The target was dynein light chain roadblock from Neoptera: MSQEVEETLKRIQSHKGVVGTIVVNNEGIPVKSTLDNTSTVQYAGLMSQLSDKARSVVRDLDPSNDLSFLRVRSKKHEIMVAPDKDFLLIVIQNPTD

The starting binder was this nanobody, numbered sequentially along the chain: EVQLLESGGGEVQPGGSLRLSCAASGFTLSDYLLSWYRQAPGKQREWVSVIGAGNYTRYAESVKGRFTISRDNAKNTLYLQMSSLRAEDTAVYYCARFGLKGGFYYIDSWGQGTLVTVKP

In silico complex, binder last:
Amino acid sequence: MSQEVEETLKRIQSHKGVVGTIVVNNEGIPVKSTLDNTSTVQYAGLMSQLSDKARSVVRDLDPSNDLSFLRVRSKKHEIMVAPDKDFLLIVIQNPTD
Amino acid sequence: EVQLLESGGGEVQPGGSLRLSCAASGFTLSDYLLSWYRQAPGKQREWVSVIGAGNYTRYAESVKGRFTISRDNAKNTLYLQMSSLRAEDTAVYYCARFGLKGGFYYIDSWGQGTLVTVKP
Repeated sequence: MSQEVEETLKRIQSHKGVVGTIVVNNEGIPVKSTLDNTSTVQYAGLMSQLSDKARSVVRDLDPSNDLSFLRVRSKKHEIMVAPDKDFLLIVIQNPTD
Repeated sequence: EVQLLESGGGEVQPGGSLRLSCAASGFTLSDYLLSWYRQAPGKQREWVSVIGAGNYTRYAESVKGRFTISRDNAKNTLYLQMSSLRAEDTAVYYCARFGLKGGFYYIDSWGQGTLVTVKP
């Protein structure tokens, strides 16, 4: 995991309302998490599947395009998924107004 | 004590199929990320497939479309269904469990391995 990724994770962790962060490698395996094992396995699996579908939709609509960012807001949380060539970053946060 | 025990390996003709099993004890299999790895003679151990919560699965490109990872929670057993086998699939196959410690994921348990030989 690059030094730039680690620095970005530290900044994100310091923001109010961040519940957790998960880093998933390009094999789909979580490599780092601030959550417990059960939560990490659940978020990583479900959000990776959703992210895969979102990428497929973006490419089907325009083959020259690619997914850069996915944000899912629910009553309790907002989940950000930011794909990169080497990893997937998942951030779970409390919604702010 | 956490234990993983593979079985189901053997010799098979090219194009054939095998199902590998990994019996888990000492933990509830569905609570963990589980994977298959393989190691061909003289090569480094390489990732094959992973299964997580919600039937989340991923596969190495070299096996995608030919191998299927699954599990039976009632039997606490992980499976790898292999089809369209090729000579390059010859390897010792290992199941592995990921654990979380200090914010990082590691393989914290390996099985002993089961040998799959695809005859030339």

All the structures and outcomes here were computed rather than measured, so real binding may differ.

Round 1 combined L33E and Y105S, and the predicted consequence was weaker binding than the starting design, which remained the baseline. In the binder's CDR1, Leu33 had rested on target Ile29 and Pro30. In CDR3, Tyr105 had covered target Pro30, Val31 and Thr40, paired backbones with Val31 and hydrogen-bonded to Asn37. The variant docked differently, with both new residues bonding to target Asn37 and Ser105 pairing backbones with target Ser33. Polar side chains probably made poor cover for this largely nonpolar patch.

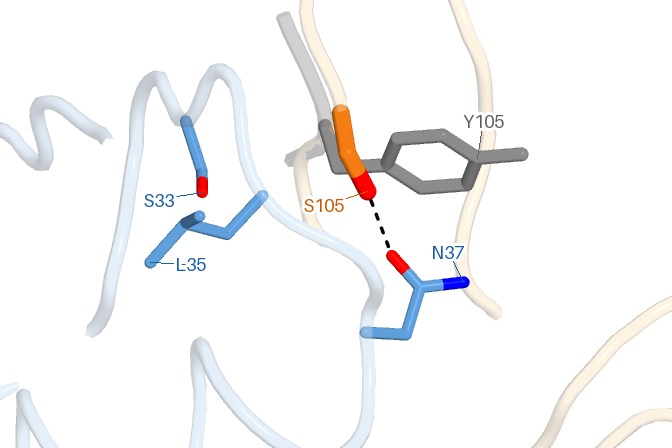
Y105S near target Ser33, Leu35 and Asn37, with the old binder laid onto the new pose; close-ups show the old side chain gray, the new one orange and target residues blue. Here and below, any dashes link polar atoms that lie close in one sampled model; the description keeps to bonds found in a majority of the models.

Round 2 tried F98V and Y105N, and in their presence modelled binding appeared greatly diminished. Binder Phe98, in CDR3, had leaned on target Ile29, beside the stretch covered by binder Tyr105. The variant could not be placed reliably, so its contacts are unknown, but removing both rings plausibly stripped away too much packing surface.

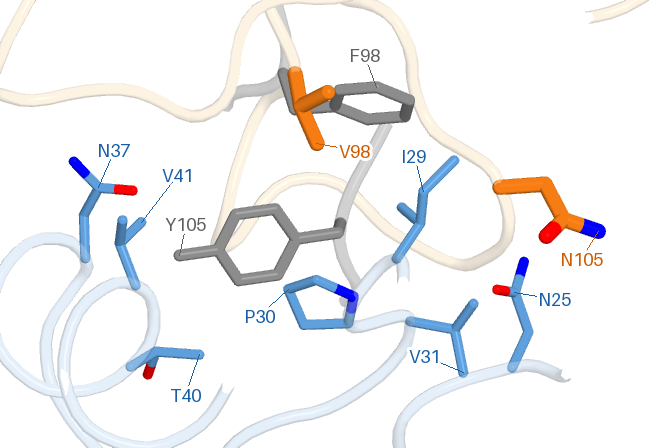
Y105N and F98V laid onto the earlier pose, near target Ile29, Pro30, Val31 and Thr40.

In round 3, predicted affinity for the L33A and Y106V variant went down. Binder Ala33 only grazed target Pro30 and Val41, and the binder's framework Trp47 lost its hold on target Ile29. A new hydrogen bond from binder Arg58 to the backbone of target Asn26 apparently did not compensate. Binder position 106 had no consistent contact either way, so I'd suspect the missing leucine bulk first.

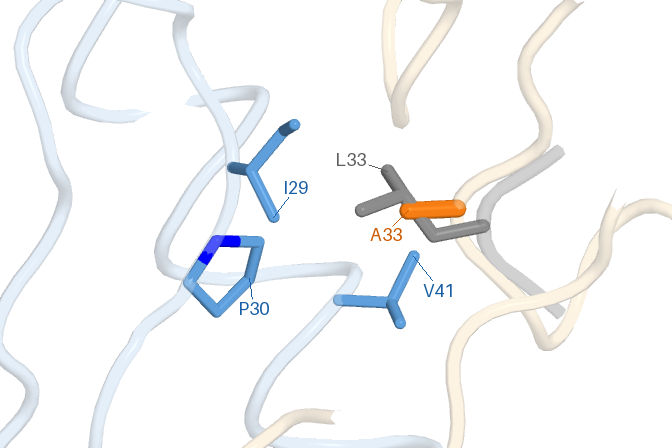
L33A beside target Ile29, Pro30 and Val41.

After N55S and F98E in round 4, the binder showed a predicted loss in affinity relative to the baseline. Its CDR2 residue Asn55 had merely brushed target Gln49, whereas its Phe98 had sat against target Ile29. No dependable binding mode emerged. Burying a carboxylate against isoleucine costs hydration without supplying a partner, which makes F98E the likelier problem.

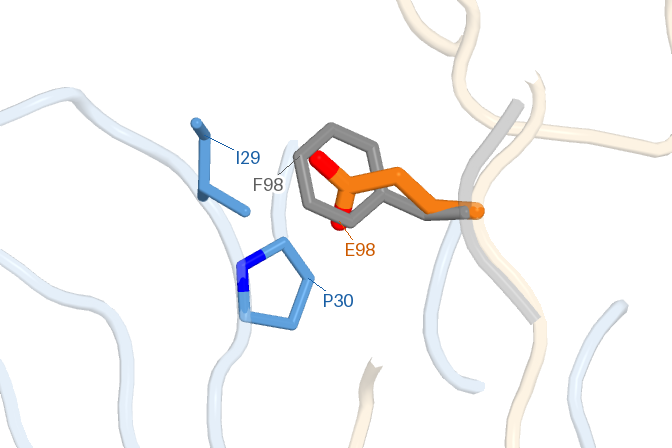
F98E beside target Ile29 and Pro30.

What V50M and Y56T did in round 5, basically, was sharply reduce predicted binding. Both are in the binder's CDR2, where Val50 had touched target Ile29 and Tyr56 had lain across target Gly28, Gly45, Ser48 and Gln49. Glycines leave shallow surfaces that suit a flat ring. Threonine may have been too short to span that area, or methionine too bulky for its spot, but the variant's placement was too uncertain to tell.

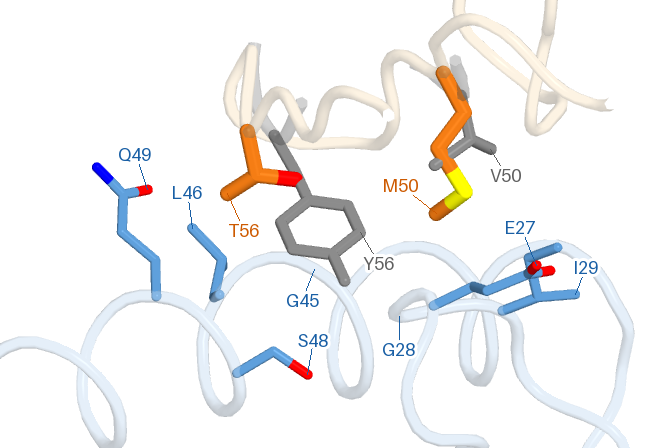
Y56T and V50M with target Gly28, Ile29, Gly45, Ser48 and Gln49.

For round 6, the model estimated that D31Q and F104W left binding about the same. Binder residue 31 hydrogen-bonded to target Asn37 through its backbone, which glutamine did just as aspartate had. Binder Trp104 kept the phenylalanine's contact with target Lys32 and also reached target Ser2, Glu6 and Val31. The extra surface brought no evident benefit, and neither replacement was kept.

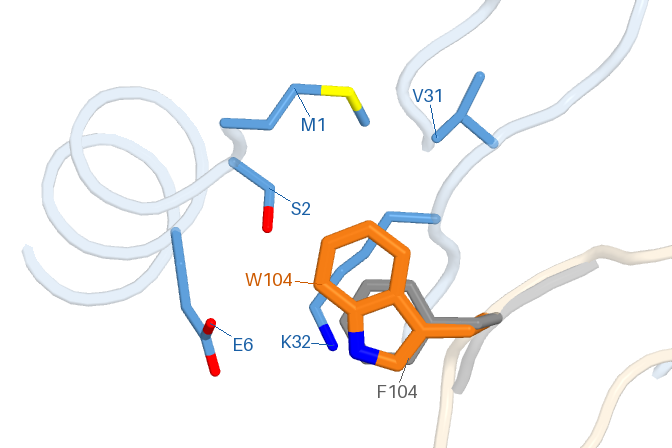
F104W among target Ser2, Glu6, Val31 and Lys32.

Round 7 paired D31L with Y105E, and the computed consequence was much weaker binding. The model found no convincing arrangement for the complex. Binder position 31 had used its backbone to bond to target Asn37, something leucine could also do in principle. The more plausible cause was trading the binder's Tyr105 ring for a charge against target Pro30 and Val31.

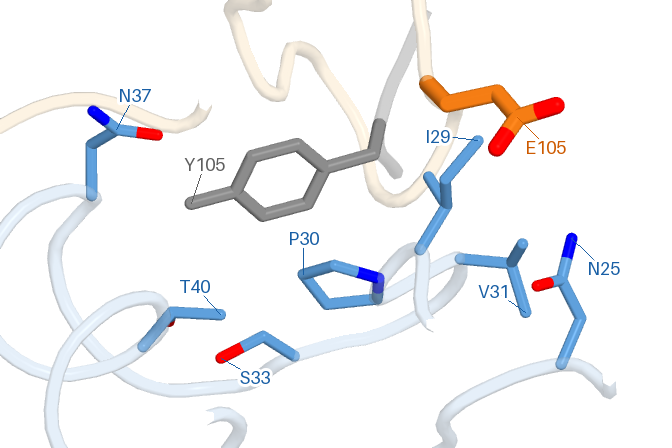
Y105E near target Pro30, Val31, Asn37 and Thr40.

With R58P and F98L present in round 8, predicted binding appeared severely diminished. Binder Arg58, in CDR2, had lain against target Glu27 and formed a salt bridge with target Asp52. Proline removes that charge and constrains the backbone, while leucine offers target Ile29 a different shape from phenylalanine. Either could have mattered, and there was no trustworthy structure to inspect.

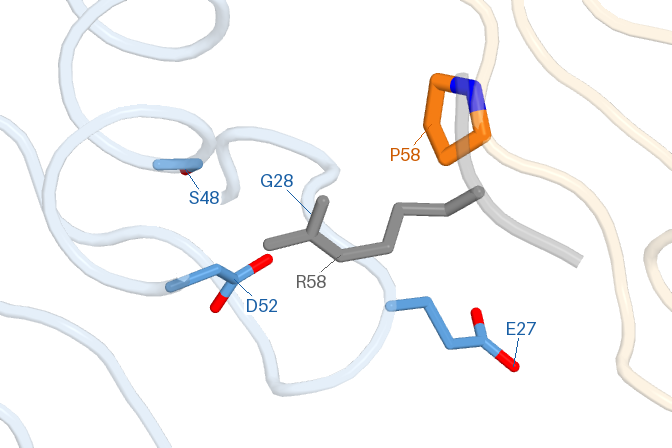
R58P near target Glu27, Gly28, Ser48 and Asp52.

Round 9 brought N55T and Y56Q, and predicted affinity fell, with the binder's position left unresolved. Its Asn55 had been only a marginal contact, so attention falls on its Tyr56. Glutamine is flexible and polar, and probably could not reproduce the ring's broad fit against the target helix around Gly45.

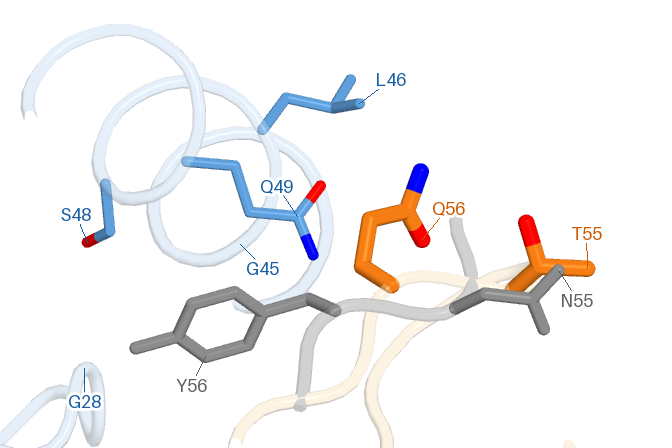
Y56Q and N55T beside target Gly28, Gly45, Ser48 and Gln49.

After R58Q and F98D in round 10, the binder was expected to lose a great deal of affinity against the baseline. The model could not settle on how it would dock. Chemically, the pair removed the positive partner of target Asp52 and put an acid where a ring had met target Ile29. Both look unfavorable, though their shares cannot be separated.

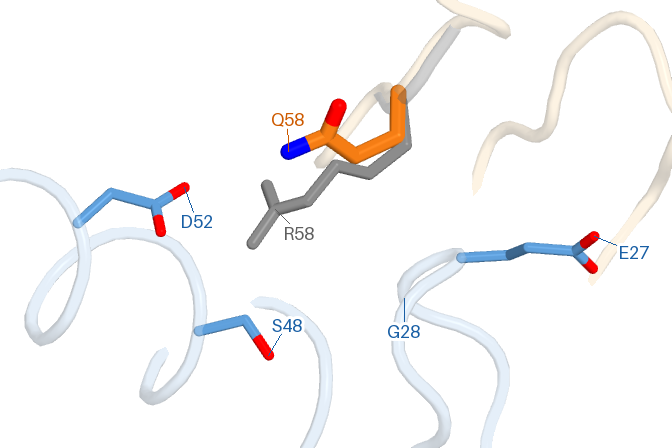
R58Q laid onto the earlier pose, near target Glu27 and Asp52.

In round 11, what A53L and Y56L did was reduce modelled binding. Binder Ala53 had nestled against Val41 and Gln42 of the target helix, where leucine might be crowded. At binder position 56, leucine retained hydrophobicity but gave up the flat face and hydroxyl. Without a credible docked structure, both explanations remain guesses.

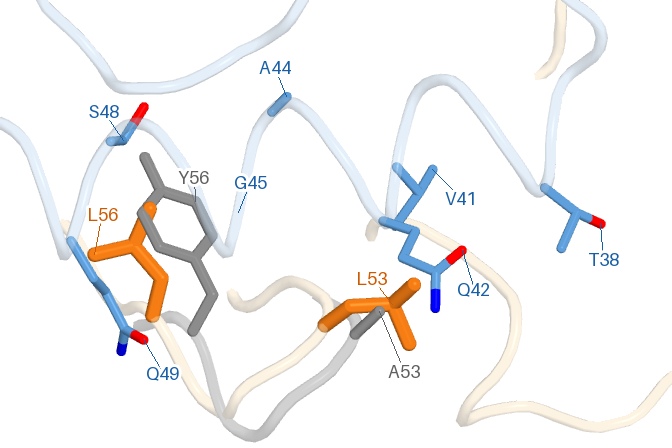
Y56L and A53L along target Val41, Gln42, Gly45 and Gln49.

The model estimated that Y56R and Y105F, in round 12, greatly diminished binding, and it gave no reliable geometry. Arginine put a long, charged chain where the binder's ring had covered target Gly28 and Gly45. Phenylalanine removed only the hydroxyl of binder Tyr105, a residue that had hydrogen-bonded to target Asn37. This round alone could not apportion the loss.

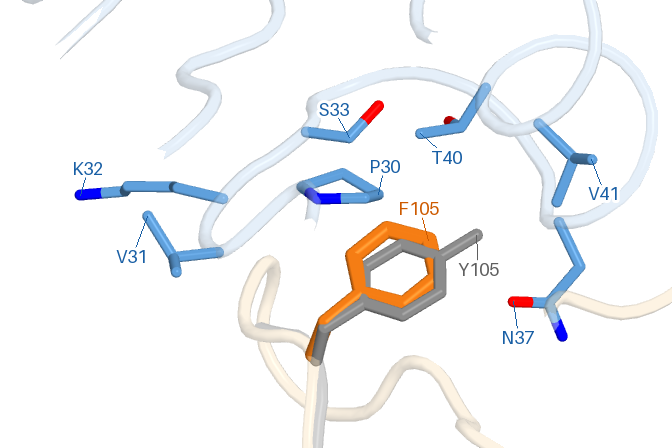
Y105F near target Pro30, Val31, Asn37, Thr40 and Val41.

Round 13 introduced L100S and G103L in CDR3, with weakened binding as the predicted consequence. Binder Leu100 had rested on target Asp36 and Asn37, and binder Gly103 had paired backbones with target Ser33. The new contacts could not be established. Serine may have surrendered useful packing, or leucine may have disturbed the loop at the backbone pairing.

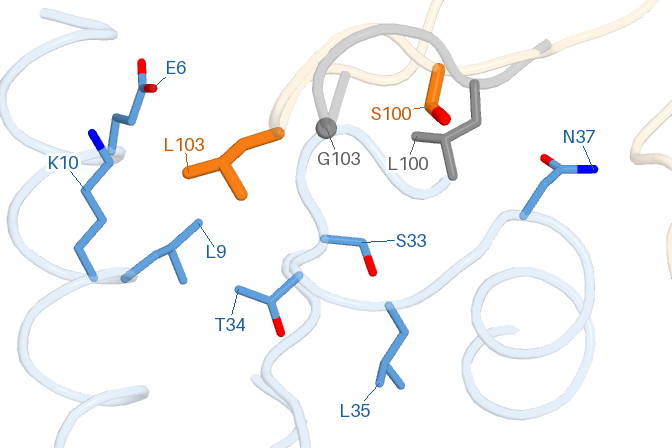
G103L and L100S near target Ser33, Thr34, Leu35 and Asn37.

In the presence of G103D and I107V, tried in round 14, modelled binding appeared enhanced. Binder Asp103 preserved the backbone bond to target Ser33 and added packing against target Lys32, bringing an acid near a positive charge. Binder residue 107 had no steady contact before or after. Meanwhile, target Asn37 lost its hydrogen bonds from binder Tyr105 and its contact with binder Leu100, suggesting that these were dispensable. Asp103 offers the more visible explanation, although it was not tested alone. Both replacements entered the baseline.

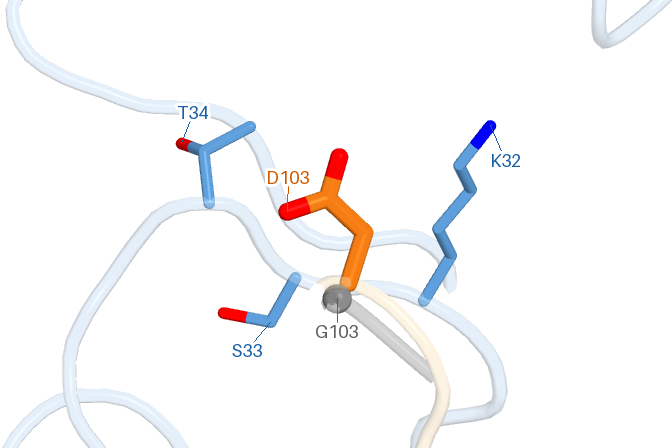
G103D beside target Lys32, Ser33 and Thr34.

Round 15 added F104E and Y105F, and predicted affinity went up, so both were carried forward. Binder Phe105 retained the packing on target Pro30, Val31 and Thr40 and the backbone bond to Val31, while also reaching Val41. With the bonds to target Asn37 already gone, the hydroxyl probably had little left to offer. Binder Glu104 only skimmed target Val31 and Lys32, but binder Asp103 now formed a salt bridge with that lysine, and binder Leu100 regained target Asn37. In hindsight, Y56R looks like the main trouble in round 12, although the background differed.

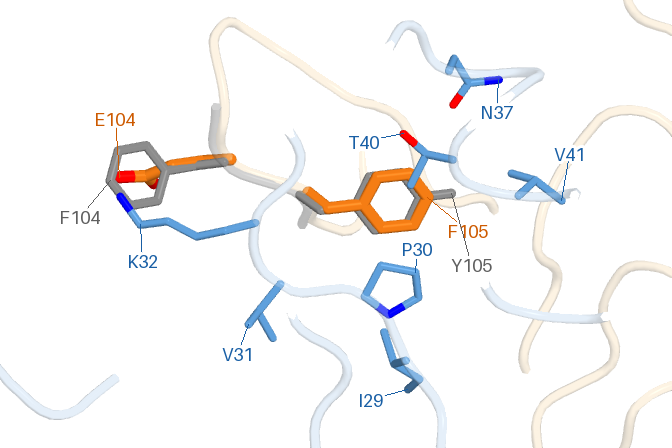
Y105F and F104E with target Pro30, Val31, Lys32, Thr40 and Val41.

After A53T and F98Y in round 16, the binder showed a computed gain in affinity and became the new baseline. Its Thr53 stayed on target Val41 but let go of Gln42, and its Tyr98 met target Ile29 as phenylalanine had. Binder Leu33 picked up target Val41, while binder Leu100 slipped off target Asn37 again. These small shifts don't clearly explain the gain. Still, unlike the earlier replacements at position 98, tyrosine preserved the aromatic ring.

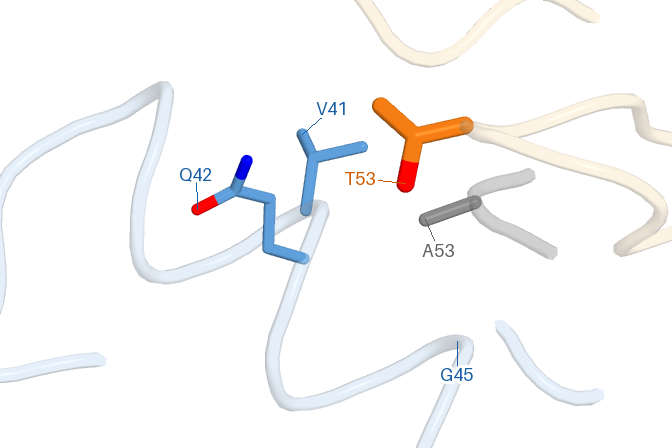
A53T beside target Val41, Gln42 and Gly45.

What R58N and F105H did in round 17 was lower predicted binding. Binder Asn58 exchanged the salt bridge with target Asp52 for a hydrogen bond to the backbone of target Glu27. Binder His105 held on to target Pro30 and Val31, even adding a bond to the Pro30 backbone, but no longer reached Thr40 or Val41. Elsewhere, binder Tyr56 lost target Ser48, while binder Leu33 and Leu100 gained target Pro30 and Asn37, respectively. The additions apparently did not repay the lost charge pair and helix packing, and the baseline stood.

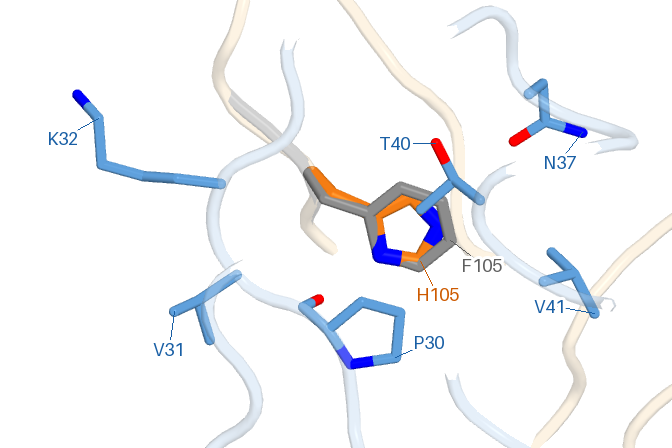
F105H near target Pro30, Val31, Thr40 and Val41.

For round 18, the model estimated that R58K and E104Y diminished binding. Binder Lys58 kept the positive charge but made only glancing contact with target Asp52, perhaps lacking arginine's reach and forked tip. Binder Glu104, which by this baseline formed a salt bridge with target Lys32, gave way to a tyrosine that leaned on the lysine and hydrogen-bonded to target Glu6. Binder Asp103 also went from a salt bridge with that lysine to simple packing. Losing charge pairs in both regions plausibly explains the decline, and neither replacement was kept.

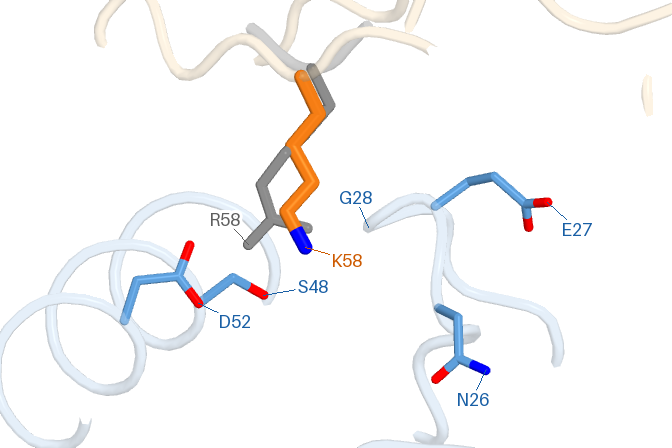
R58K near target Asn26, Glu27, Gly28 and Asp52.

The best design overall came from round 16. It carried A53T, F98Y, G103D, F104E, Y105F and I107V, and was predicted to bind far better than the start, with a confidently modelled interface.

Its sequence was: EVQLLESGGGEVQPGGSLRLSCAASGFTLSDYLLSWYRQAPGKQREWVSVIGTGNYTRYAESVKGRFTISRDNAKNTLYLQMSSLRAEDTAVYYCARYGLKGDEFYVDSWGQGTLVTVKP

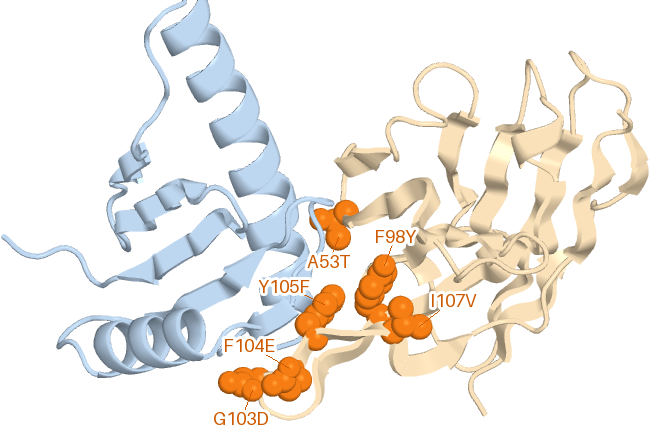
The whole final complex, with the target pale blue, the binder pale orange and side chains that differ from the start as orange spheres.

For a binder to this target, the predictions favored nonpolar cover over target Ile29, Pro30, Val31 and Val41. On the binder, that meant Leu33, Trp47 and Val50, a small residue such as threonine at 53, and aromatic rings at 98 and 105, with the backbone of 105 bonded to target Val31. They also favored keeping binder Tyr56 across target Gly28 and the helix around Gly45, since every variant that replaced it fared worse.

Around that core, the predictions favored complementary charges: binder Arg58 for target Asp52, and acids at binder 103 and 104 for target Lys32, with the backbone pairing between binder 103 and target Ser33 intact. The changes to avoid in the binder were shrinking or charging Leu33, removing the ring at 56 or 98, putting a small or more polar residue at 105, and replacing Arg58, even with lysine. Because the replacements always came in pairs, each of these single-position preferences remains an inference.